Ribosomal protein uL6 from Persephonella marina poses a problem of mixed chemistry. At the site considered here, lysines and arginines lie among polar side chains and exposed aromatic and aliphatic groups, so a binder has to cover nonpolar surface while accommodating charges and hydrogen bonds.

The target sequence was: MSRIGKKPIDIPKGVEVKVGEGNFVTVKGPKGELSYKFNPELKINVEENQVKVERPNDSSFMRAIHGTTRALIANMIKGVTEGFTVELEIVGIGYRANMKGKAIELQLGYSHPIHFEPPEGVQIAVEGNIIKVSGIDKQKVGQVAAKIRDFRKPDPYKGKGIRYKGEVIKLKAGKSVGK

The starting minibinder, 77 residues long, was: MKFKIEKISEEEGKKRFRISFYVFDPPPFDDFIYFIELEVTENGIELVNLRPPDGFDEETIEDLVDFFEQALKEYLQ

In silico complex, binder last:
């Protein structure tokens, strides 16, 4: 017995959603087109202005993949309409980022600079101490941003490193004493 | 959905595991960025920390945790 899933996903004007064989879903909008193959056991229905996702049972796996699929389709729709941007902030004296073509070069206090080239569909820009990661695929943008942050996570004592803009860093008491 | 399970600590009859995961396949990198941490005691399994995907609602996150709790139970057999 099929089950109607969570709240339907609205399809805004200017966006087209097509579901192909095996749940190969294509979402097309003003900023571009995304495609992804979802679990074929889910039932993905496209109505005039909504997408509905149904699962065949309530197993823990089906509940997890059902909610995930709904969220990913919603992200695809938003991505091709508005796009996504994640901003990272470099904190620390001597830490810096520069663009090298499409790639970013990071000086983060290691013995060598870090070089990183983004995957297709993700753009990196640097403005001062701000690294902007953008694209229409939210999951790619998020993972690229996380990868960049991971090159030098914020130091728990002084907060030096790469953080999400607006991220609150809980600092530990330092052991340095000016005595 | 890909994931891995790692034991990260053990003390006083408590075992803590980190389950790192991606929400789509294939991921753009080998690194996992989302995770949950589960603590196993004689009384069961409890969620003690998480880094969930952005924009997932509470029900979706709860369903993911339920799945990973079940996956951990099977891993420990």
């Amino acid at each position: 017995m099929s089950r109607i899933g969570k709240k339907p996903i609205d399809i805004p004007k200017g966006v087209e959603v097509k579901v192909g064989e095996g749940n190969f879903v294509t979402v097309k909008g003003p900023k571009g087109e995304l495609s992804y193959k979802f679990n074929p056991e889910l039932k993905i229905n496209v109505e005039e202005n909504q997408v509905k996702v149904e699962r065949p049972n309530d197993s823990s796996f089906m509940r997890a993949i059902h909610g995930t699929t709904r969220a990913l389709i919603a992200n695809m729709i938003k991505g091709v309409t508005e796009g996504f941007t994640v901003e990272l902030e470099i904190v620390g004296i001597g830490y810096r980022a520069n663009m090298k073509g499409k790639a970013i070069e990071l000086q983060l206090g290691y013995s060598h600079p870090i070089h990183f080239e983004p995957p297709e569909g993700v753009q990196i820009a640097v403005e001062g101490n701000i690294i902007k990661v953008s694209g229409i695929d939210k999951q790619k943008v998020g993972q690229v941003a996380a990868k960049i942050r991971d090159f030098r996570k914020p130091d728990p004592y002084k907060g030096k490193g790469i953080r999400y803009k607006g991220e609150v860093i809980k600092l530990k008491a330092g052991k340095s004493v000016g005595k | 959905m890909k994931f891995k399970i790692e034991k990260i600590s053990e003390e006083e009859g408590k075992k803590r595991f980190r389950i790192s995961f991606y929400v789509f396949d294939p991921p753009p990198f080998d690194d996992f960025i989302y995770f949950i941490e589960l603590e196993v005691t004689e009384n069961g399994i409890e969620l003690v920390n998480l880094r969930p995907p952005d924009g997932f609602d509470e029900e979706t996150i709860e369903d993911l945790v339920d799945f990973f709790e079940q996956a951990l139970k099977e891993y420990l057999q």

All structures and all changes in binding were predicted rather than measured.

In the starting model, a binder loop carrying Val23, Phe24 and Phe29 lay across target residues including Tyr36, Leu72, Gln139 and Gln143. Binder Phe56 and the helix after it followed the target helix that runs from Ser60 to Asn75. Binder aspartates paired with target Lys6, Arg63 and Lys147. This was the first working design, the reference that a variant had to beat and would then replace.

## Trial 1: Phe56 and the helix

The p.Phe56Asn/p.Glu59Gln/p.Thr60Asn/p.Asp66Gln variant was predicted to reduce affinity greatly. Binder Phe56 had rested against target Thr68 and Ala71, which asparagine only grazed. In the helix, positions 59 and 60 both let go of target Lys6, although Asn60 reached target Ile4, and Gln66 gave up the salt bridge to target Arg63. The binder also shifted. Neutral amides probably replaced neither the ring's surface nor the acids' charge.

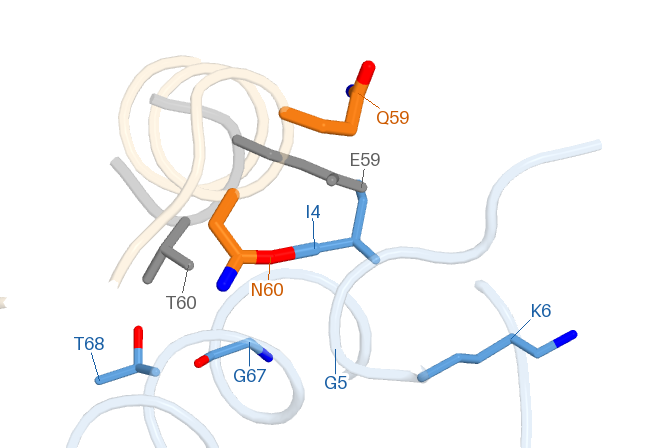
Changes p.Thr60Asn/p.Glu59Gln near target Ile4, Lys6 and Gly67, with old side chains gray, new ones orange and target residues blue. Only one of the repeated predictions is pictured each time, with dashes for its possible hydrogen bonds; the description keeps to bonds found in a majority of the models.

## Trial 2: Positions 23 and 66

Next came p.Val23Ala/p.Asp66Leu, which diminished predicted binding. Val23 in the binder loop had touched target Thr68 and Gln139, and alanine was apparently too short to do so. Leu66 found nothing to replace the salt bridge with target Arg63. Either loss could have been responsible.

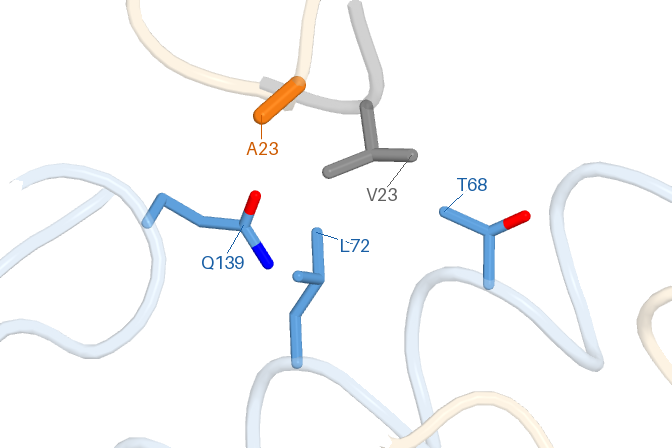
Change p.Val23Ala beside target Thr68, Leu72 and Gln139.

## Trial 3: Two loop aspartates, with positions 22 and 70

The modelled interaction of p.Tyr22Phe/p.Asp54Ala/p.Asp57Leu/p.Gln70Thr lost much strength against the working design. Binder Asp57 had formed a salt bridge with target Lys6, while the other three residues only brushed the target. Losing that charge pair was a plausible cause, but the variant could not be placed reliably, so its contacts were unknown.

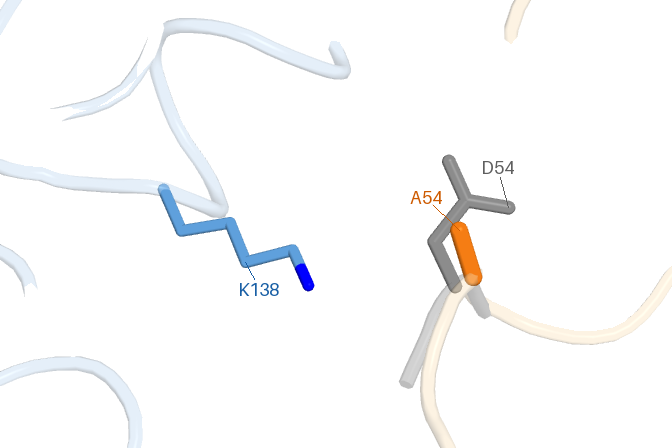
Change p.Asp54Ala near target Lys138, with the variant laid onto the earlier pose.

## Trial 4: Positions 22, 31, 60 and 70

For p.Tyr22Thr/p.Asp31Gln/p.Thr60Leu/p.Gln70Ile, the prediction was far worse, and no dependable complex emerged. Binder Asp31 had paired with target Lys147, and binder Thr60 had hydrogen-bonded to target Lys6. Glutamine lacks the charge and leucine the hydroxyl, so both lysines may have lost a partner.

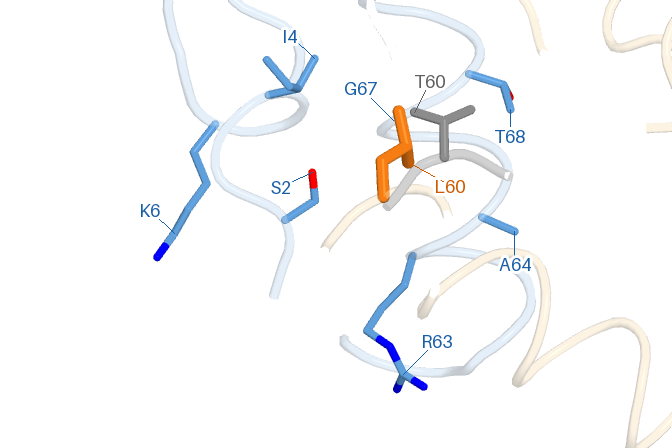
Change p.Thr60Leu among target Ile4, Lys6, Gly67 and Thr68.

## Trial 5: Two loop rings and two new acids

The p.Phe24Met/p.Phe29His/p.Arg51Asp/p.Leu64Glu changes seemed to hurt predicted binding badly, leaving the binder's placement uncertain. Binder Phe24 had covered target Tyr36, Leu72 and Gln139, while binder Phe29 had lain against target Phe116, Gln143, Val144 and Lys147. Replacing both rings probably sacrificed nonpolar packing, and an acid near target Ala64 may have added to the cost.

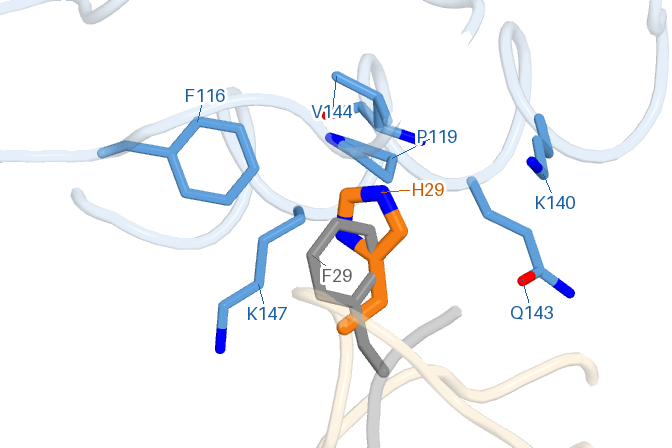
Change p.Phe29His near target Phe116, Gln143, Val144 and Lys147, overlaid on the earlier pose.

## Trial 6: Positions 29 and 64

In complex with the target, p.Phe29Gln/p.Leu64Gly was computed to be strongly affinity-reducing. No trustworthy arrangement was found. Glutamine seemed a poor substitute for a ring beside target Phe116 and Val144. Binder Leu64 had made little contact, but glycine tends to destabilize helices and could have done harm through the fold.

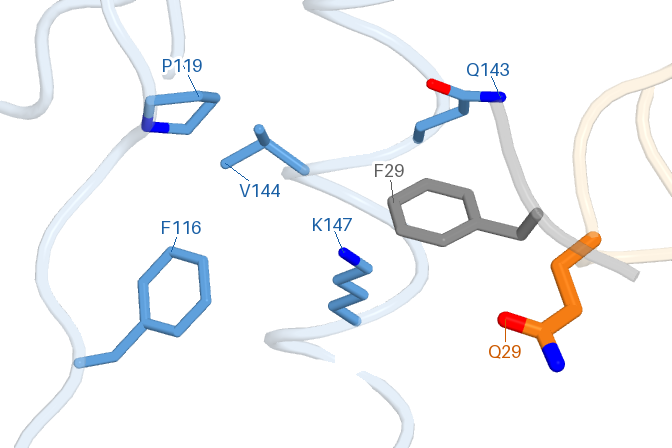
Change p.Phe29Gln with target Phe116, Gln143, Val144 and Lys147.

## Trial 7: Positions 26 and 64

Here p.Pro26Glu/p.Leu64Ile was examined, and predicted binding was enhanced. Neither residue at loop position 26 held a steady contact, and Ile64 skimmed target Ala64 and Thr68 much as leucine had. Binder Glu59 and Asp66 even lost their contacts with target Lys6 and Arg63, so the contacts did not explain the gain. Both changes entered the working design.

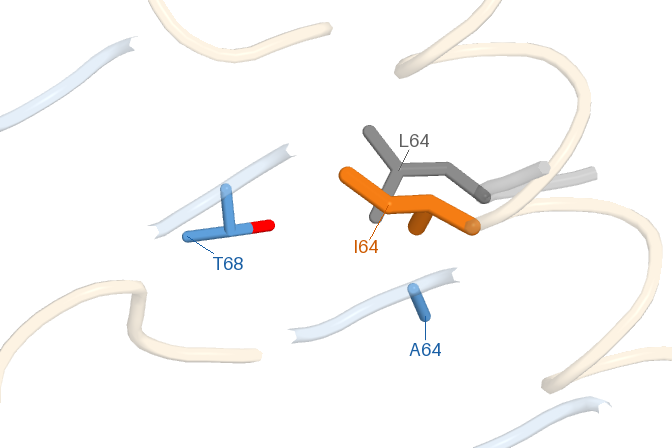
Change p.Leu64Ile opposite target Ala64 and Thr68.

## Trial 8: Positions 24, 33, 55 and 67

The interaction made by p.Phe24Ile/p.Ile33Val/p.Gly55Lys/p.Phe67Met was predicted to be far weaker than that of the new working design, and its geometry was unresolved. Phe67 on the binder helix had covered target Ser60, Phe61 and Ala64. Its ring went together with that of binder Phe24, while valine shortened a strand residue touching target Gln143. The aliphatic replacements may have been unable to reproduce the broad aromatic faces.

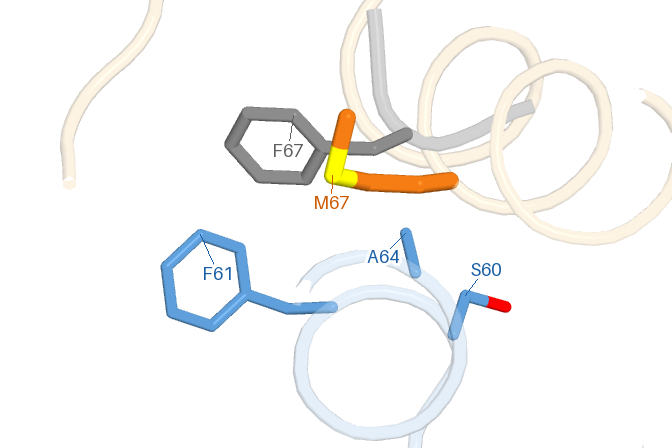
Change p.Phe67Met beside target Ser60, Phe61 and Ala64.

## Trial 9: Positions 30, 51, 67 and 70

The computed verdict on p.Asp30Gly/p.Arg51Lys/p.Phe67Ile/p.Gln70Ile was far worse, with no reliable placement. Of the four original residues, only Phe67 had made substantial contact. Suspicion therefore fell on its lost packing against target Phe61, although the accompanying changes prevented a firm assignment.

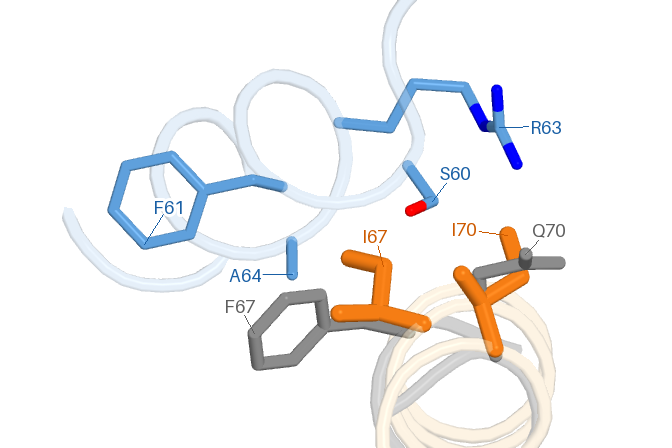
Changes p.Phe67Ile/p.Gln70Ile near target Ser60, Phe61 and Ala64, superimposed on the earlier pose.

## Trial 10: Positions 51 and 70

The p.Arg51Glu/p.Gln70Asn changes appeared to hurt modelled binding. Arg51, on a binder strand, had lightly touched target Ala146 and Tyr164. Glutamate instead put a negative charge near target Asp150, a likely source of repulsion, while position 70 stayed in marginal contact with target Ser60. The binder moved, and its Phe56 lost contact with target Leu72.

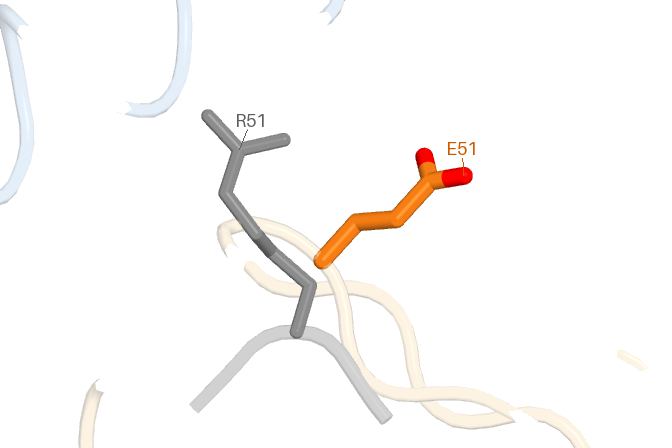
Change p.Arg51Glu, with the old binder laid onto the new pose and no target residue close enough to draw.

## Trial 11: Positions 29 and 34

The p.Phe29Gln/p.Tyr34Leu variant lowered predicted affinity. Binder Phe29 had leaned on target Gln143, Val144 and Lys147, and the binder's strand residue Tyr34 had hydrogen-bonded to target Gln139. Neither replacement kept a steady contact, and as the binder shifted, its Phe24 left target Leu72 and Gln139. The two rings may have helped to position their neighbours.

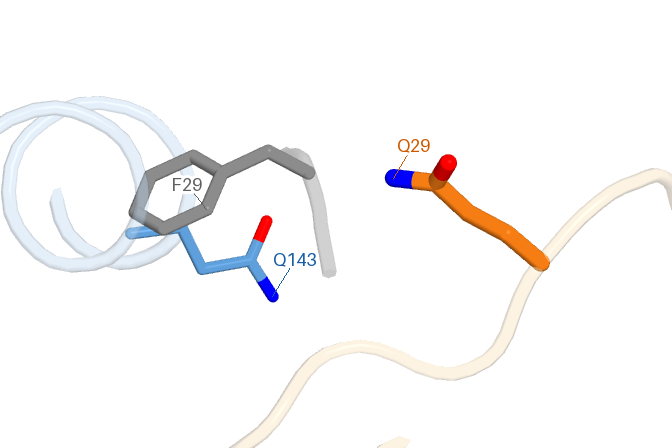
Change p.Phe29Gln near target Gln143, with the old binder laid onto the new pose.

## Trial 12: Positions 29 and 57

When p.Phe29Tyr/p.Asp57Arg was examined, computed binding fell sharply. Tyr29 still found packing, against target Phe116, Pro119 and Val144, but left target Gln143 and Lys147. Binder Asp57 had no steady partner in the working design, yet arginine there brought a positive charge close to target Arg70. Even a position without contacts can introduce repulsion, as it probably did here.

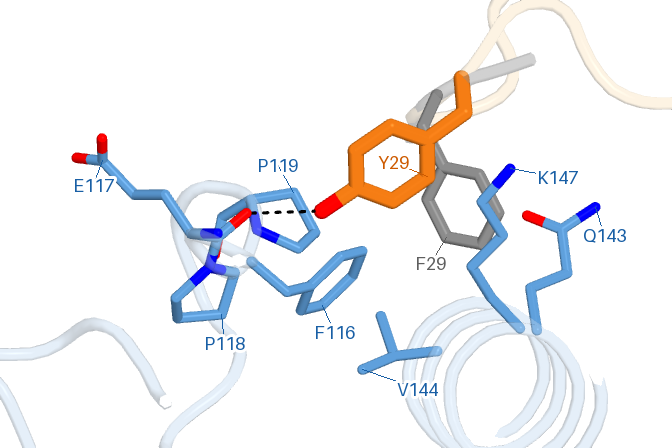
Change p.Phe29Tyr among target Phe116, Pro119, Gln143 and Val144.

## Trial 13: Positions 29 and 54

The p.Phe29Tyr/p.Asp54Asn variant lost predicted strength against the working design. This time Tyr29 lay against target Lys140 and Gln143, giving up Val144 and Lys147. Binder position 54 lost a backbone hydrogen bond to target Gln139 and only grazed target Asn75. Tyrosine had now appeared in two weaker variants, suggesting that its hydroxyl was unhelpful, though it had not been tested alone.

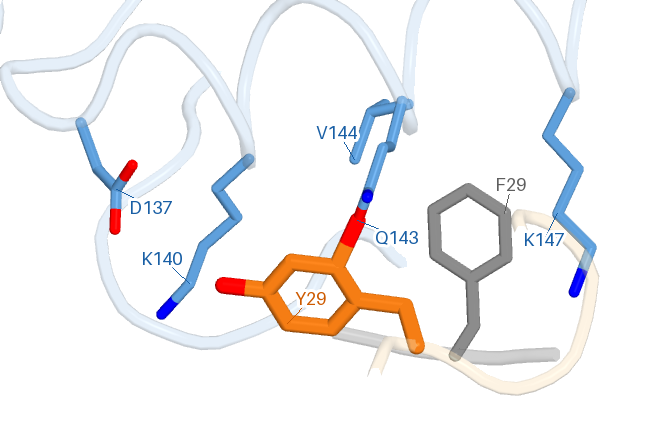
Change p.Phe29Tyr with target Lys140, Gln143, Val144 and Lys147.

## Trial 14: Positions 16, 25, 33 and 70

For p.Arg16Lys/p.Asp25Glu/p.Ile33Gln/p.Gln70Glu, the prediction was better. Binder Asp25 had lacked a steady contact, whereas glutamate, one carbon longer, reached target Phe38 and Asn39. Glu70 turned a glancing contact with target Ser60 into a hydrogen bond. Gln33 kept the packing against target Gln143, and position 16 remained without a partner. The two glutamates were the likeliest contributors, and all four changes were carried forward.

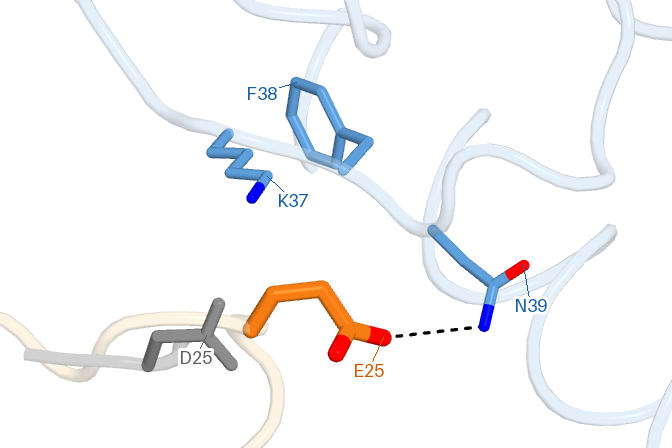
Change p.Asp25Glu beside target Lys37, Phe38 and Asn39, with the old binder laid onto the new pose.

## Trial 15: The N-terminus and three glutamates

The p.Met1Gln/p.Glu25Gly/p.Glu26Gln/p.Glu70Lys changes were predicted to hurt severely. Gln1 loosened methionine's contact with target Ile65, Gly25 lost the packing on target Phe38 and Asn39, and Gln26 no longer brushed target Lys37. Lys70 touched target Ser60 without the hydrogen bond. Removing three acids and adding a base probably also suited this positively charged site poorly.

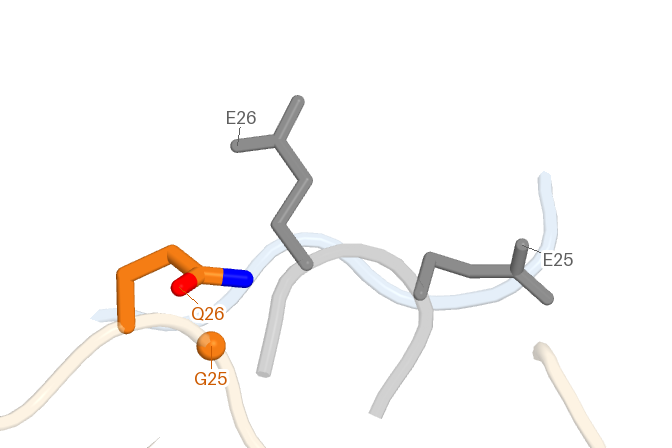
Changes p.Glu25Gly/p.Glu26Gln, with the old binder overlaid on the new pose and no target residue near enough to show.

## Trial 16: Positions 25, 29, 66 and 67

The p.Glu25Leu/p.Phe29Leu/p.Asp66Phe/p.Phe67Ala variant greatly reduced computed affinity and gave no credible bound arrangement. Alanine removed the ring that had met target Ser60 and Phe61, and a new ring one position earlier did not rescue the variant. Adjacent helix residues point about 100 degrees apart, so they rarely substitute for each other. The two leucines may also have disturbed the loop's contacts.

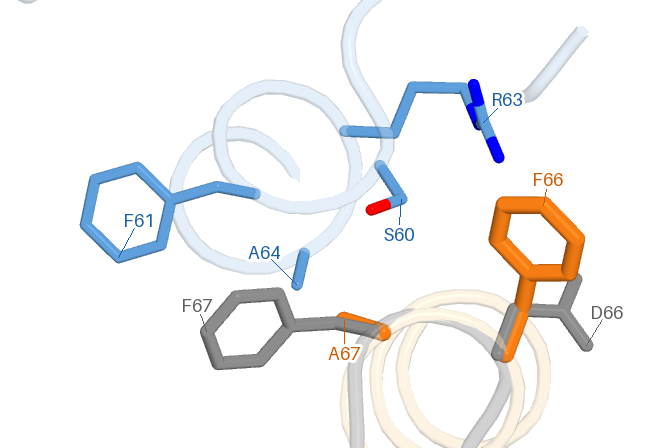
Changes p.Phe67Ala/p.Asp66Phe near target Ser60, Phe61 and Arg63, laid onto the earlier pose.

## Trial 17: Positions 53 and 54

With p.Pro53Glu/p.Asp54Ala, predicted binding was enhanced. Binder Asp54 had rested against target Lys138. Now Glu53 lightly touched that lysine, where proline had made no steady contact, and Ala54 formed a backbone hydrogen bond with target Asn75. The binder resettled, and its Glu25 gained a backbone-to-backbone hydrogen bond with target Lys37 and packing on target Pro40. The benefit may have come from this repositioning. Since p.Asp54Ala had also been part of the much weaker variant in trial 3, its context evidently mattered. Both changes were kept.

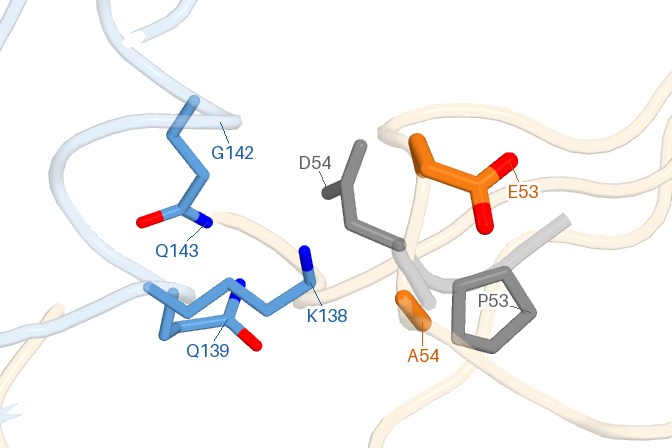
Changes p.Asp54Ala/p.Pro53Glu near target Lys138, Gln139, Gly142 and Gln143.

## Trial 18: Positions 34 and 56

The modelled interaction of p.Tyr34Asn/p.Phe56Thr lost a great deal of strength. Asn34 did not keep tyrosine's hydrogen bond to target Gln139, and Thr56 lost the ring's contacts with target Thr68 and Ala71. Both side chains were probably too short. The binder shifted, and its Glu26 lost a salt bridge with target Lys37.

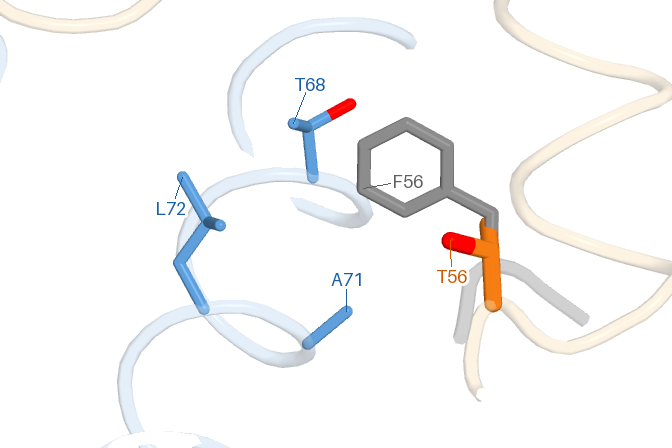
Change p.Phe56Thr beside target Thr68, Ala71 and Leu72.

## What the target wanted

The best design came from trial 17 and was predicted to bind far better than the start. It carried p.Arg16Lys/p.Asp25Glu/p.Pro26Glu/p.Ile33Gln/p.Pro53Glu/p.Asp54Ala/p.Leu64Ile/p.Gln70Glu.

Its sequence was: MKFKIEKISEEEGKKKFRISFYVFEEPPFDDFQYFIELEVTENGIELVNLRPEAGFDEETIEDIVDFFEEALKEYLQ

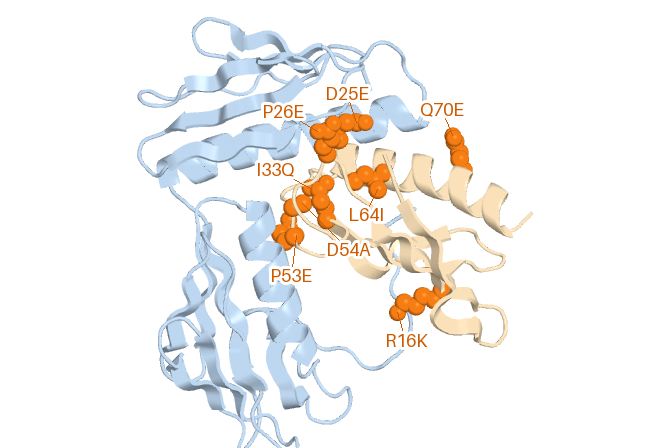
The final complex, with the target pale blue, the binder pale orange and side chains that differ from the start as orange spheres.

The predictions favored keeping the binder's nonpolar contacts: Phe24 against target Tyr36, Phe38 and Leu72, Phe56 against target Thr68 and Ala71, and Phe67 against target Ser60 and Phe61, supported by binder Met1 and Val23. Every variant replacing binder Phe29 also fared worse, although that ring had no steady contact in the final model.

Around these, the predictions favored acids facing bases. Binder Glu26 met target Lys37, Asp31 met target Lys147, Asp57 and Glu59 met target Lys6, and Asp63 and Asp66 met target Arg63. Hydrogen bonds joined binder Gln33 and Tyr34 to target Gln139, Thr60 to target Lys6, and Glu70 to target Ser60, while binder Glu25 and Ala54 added backbone bonds.

No change was tested alone, so these preferences remained inferences. Together they argued against shrinking the interface rings, stripping acids that had partners, or placing like charges near target Arg70 and Asp150.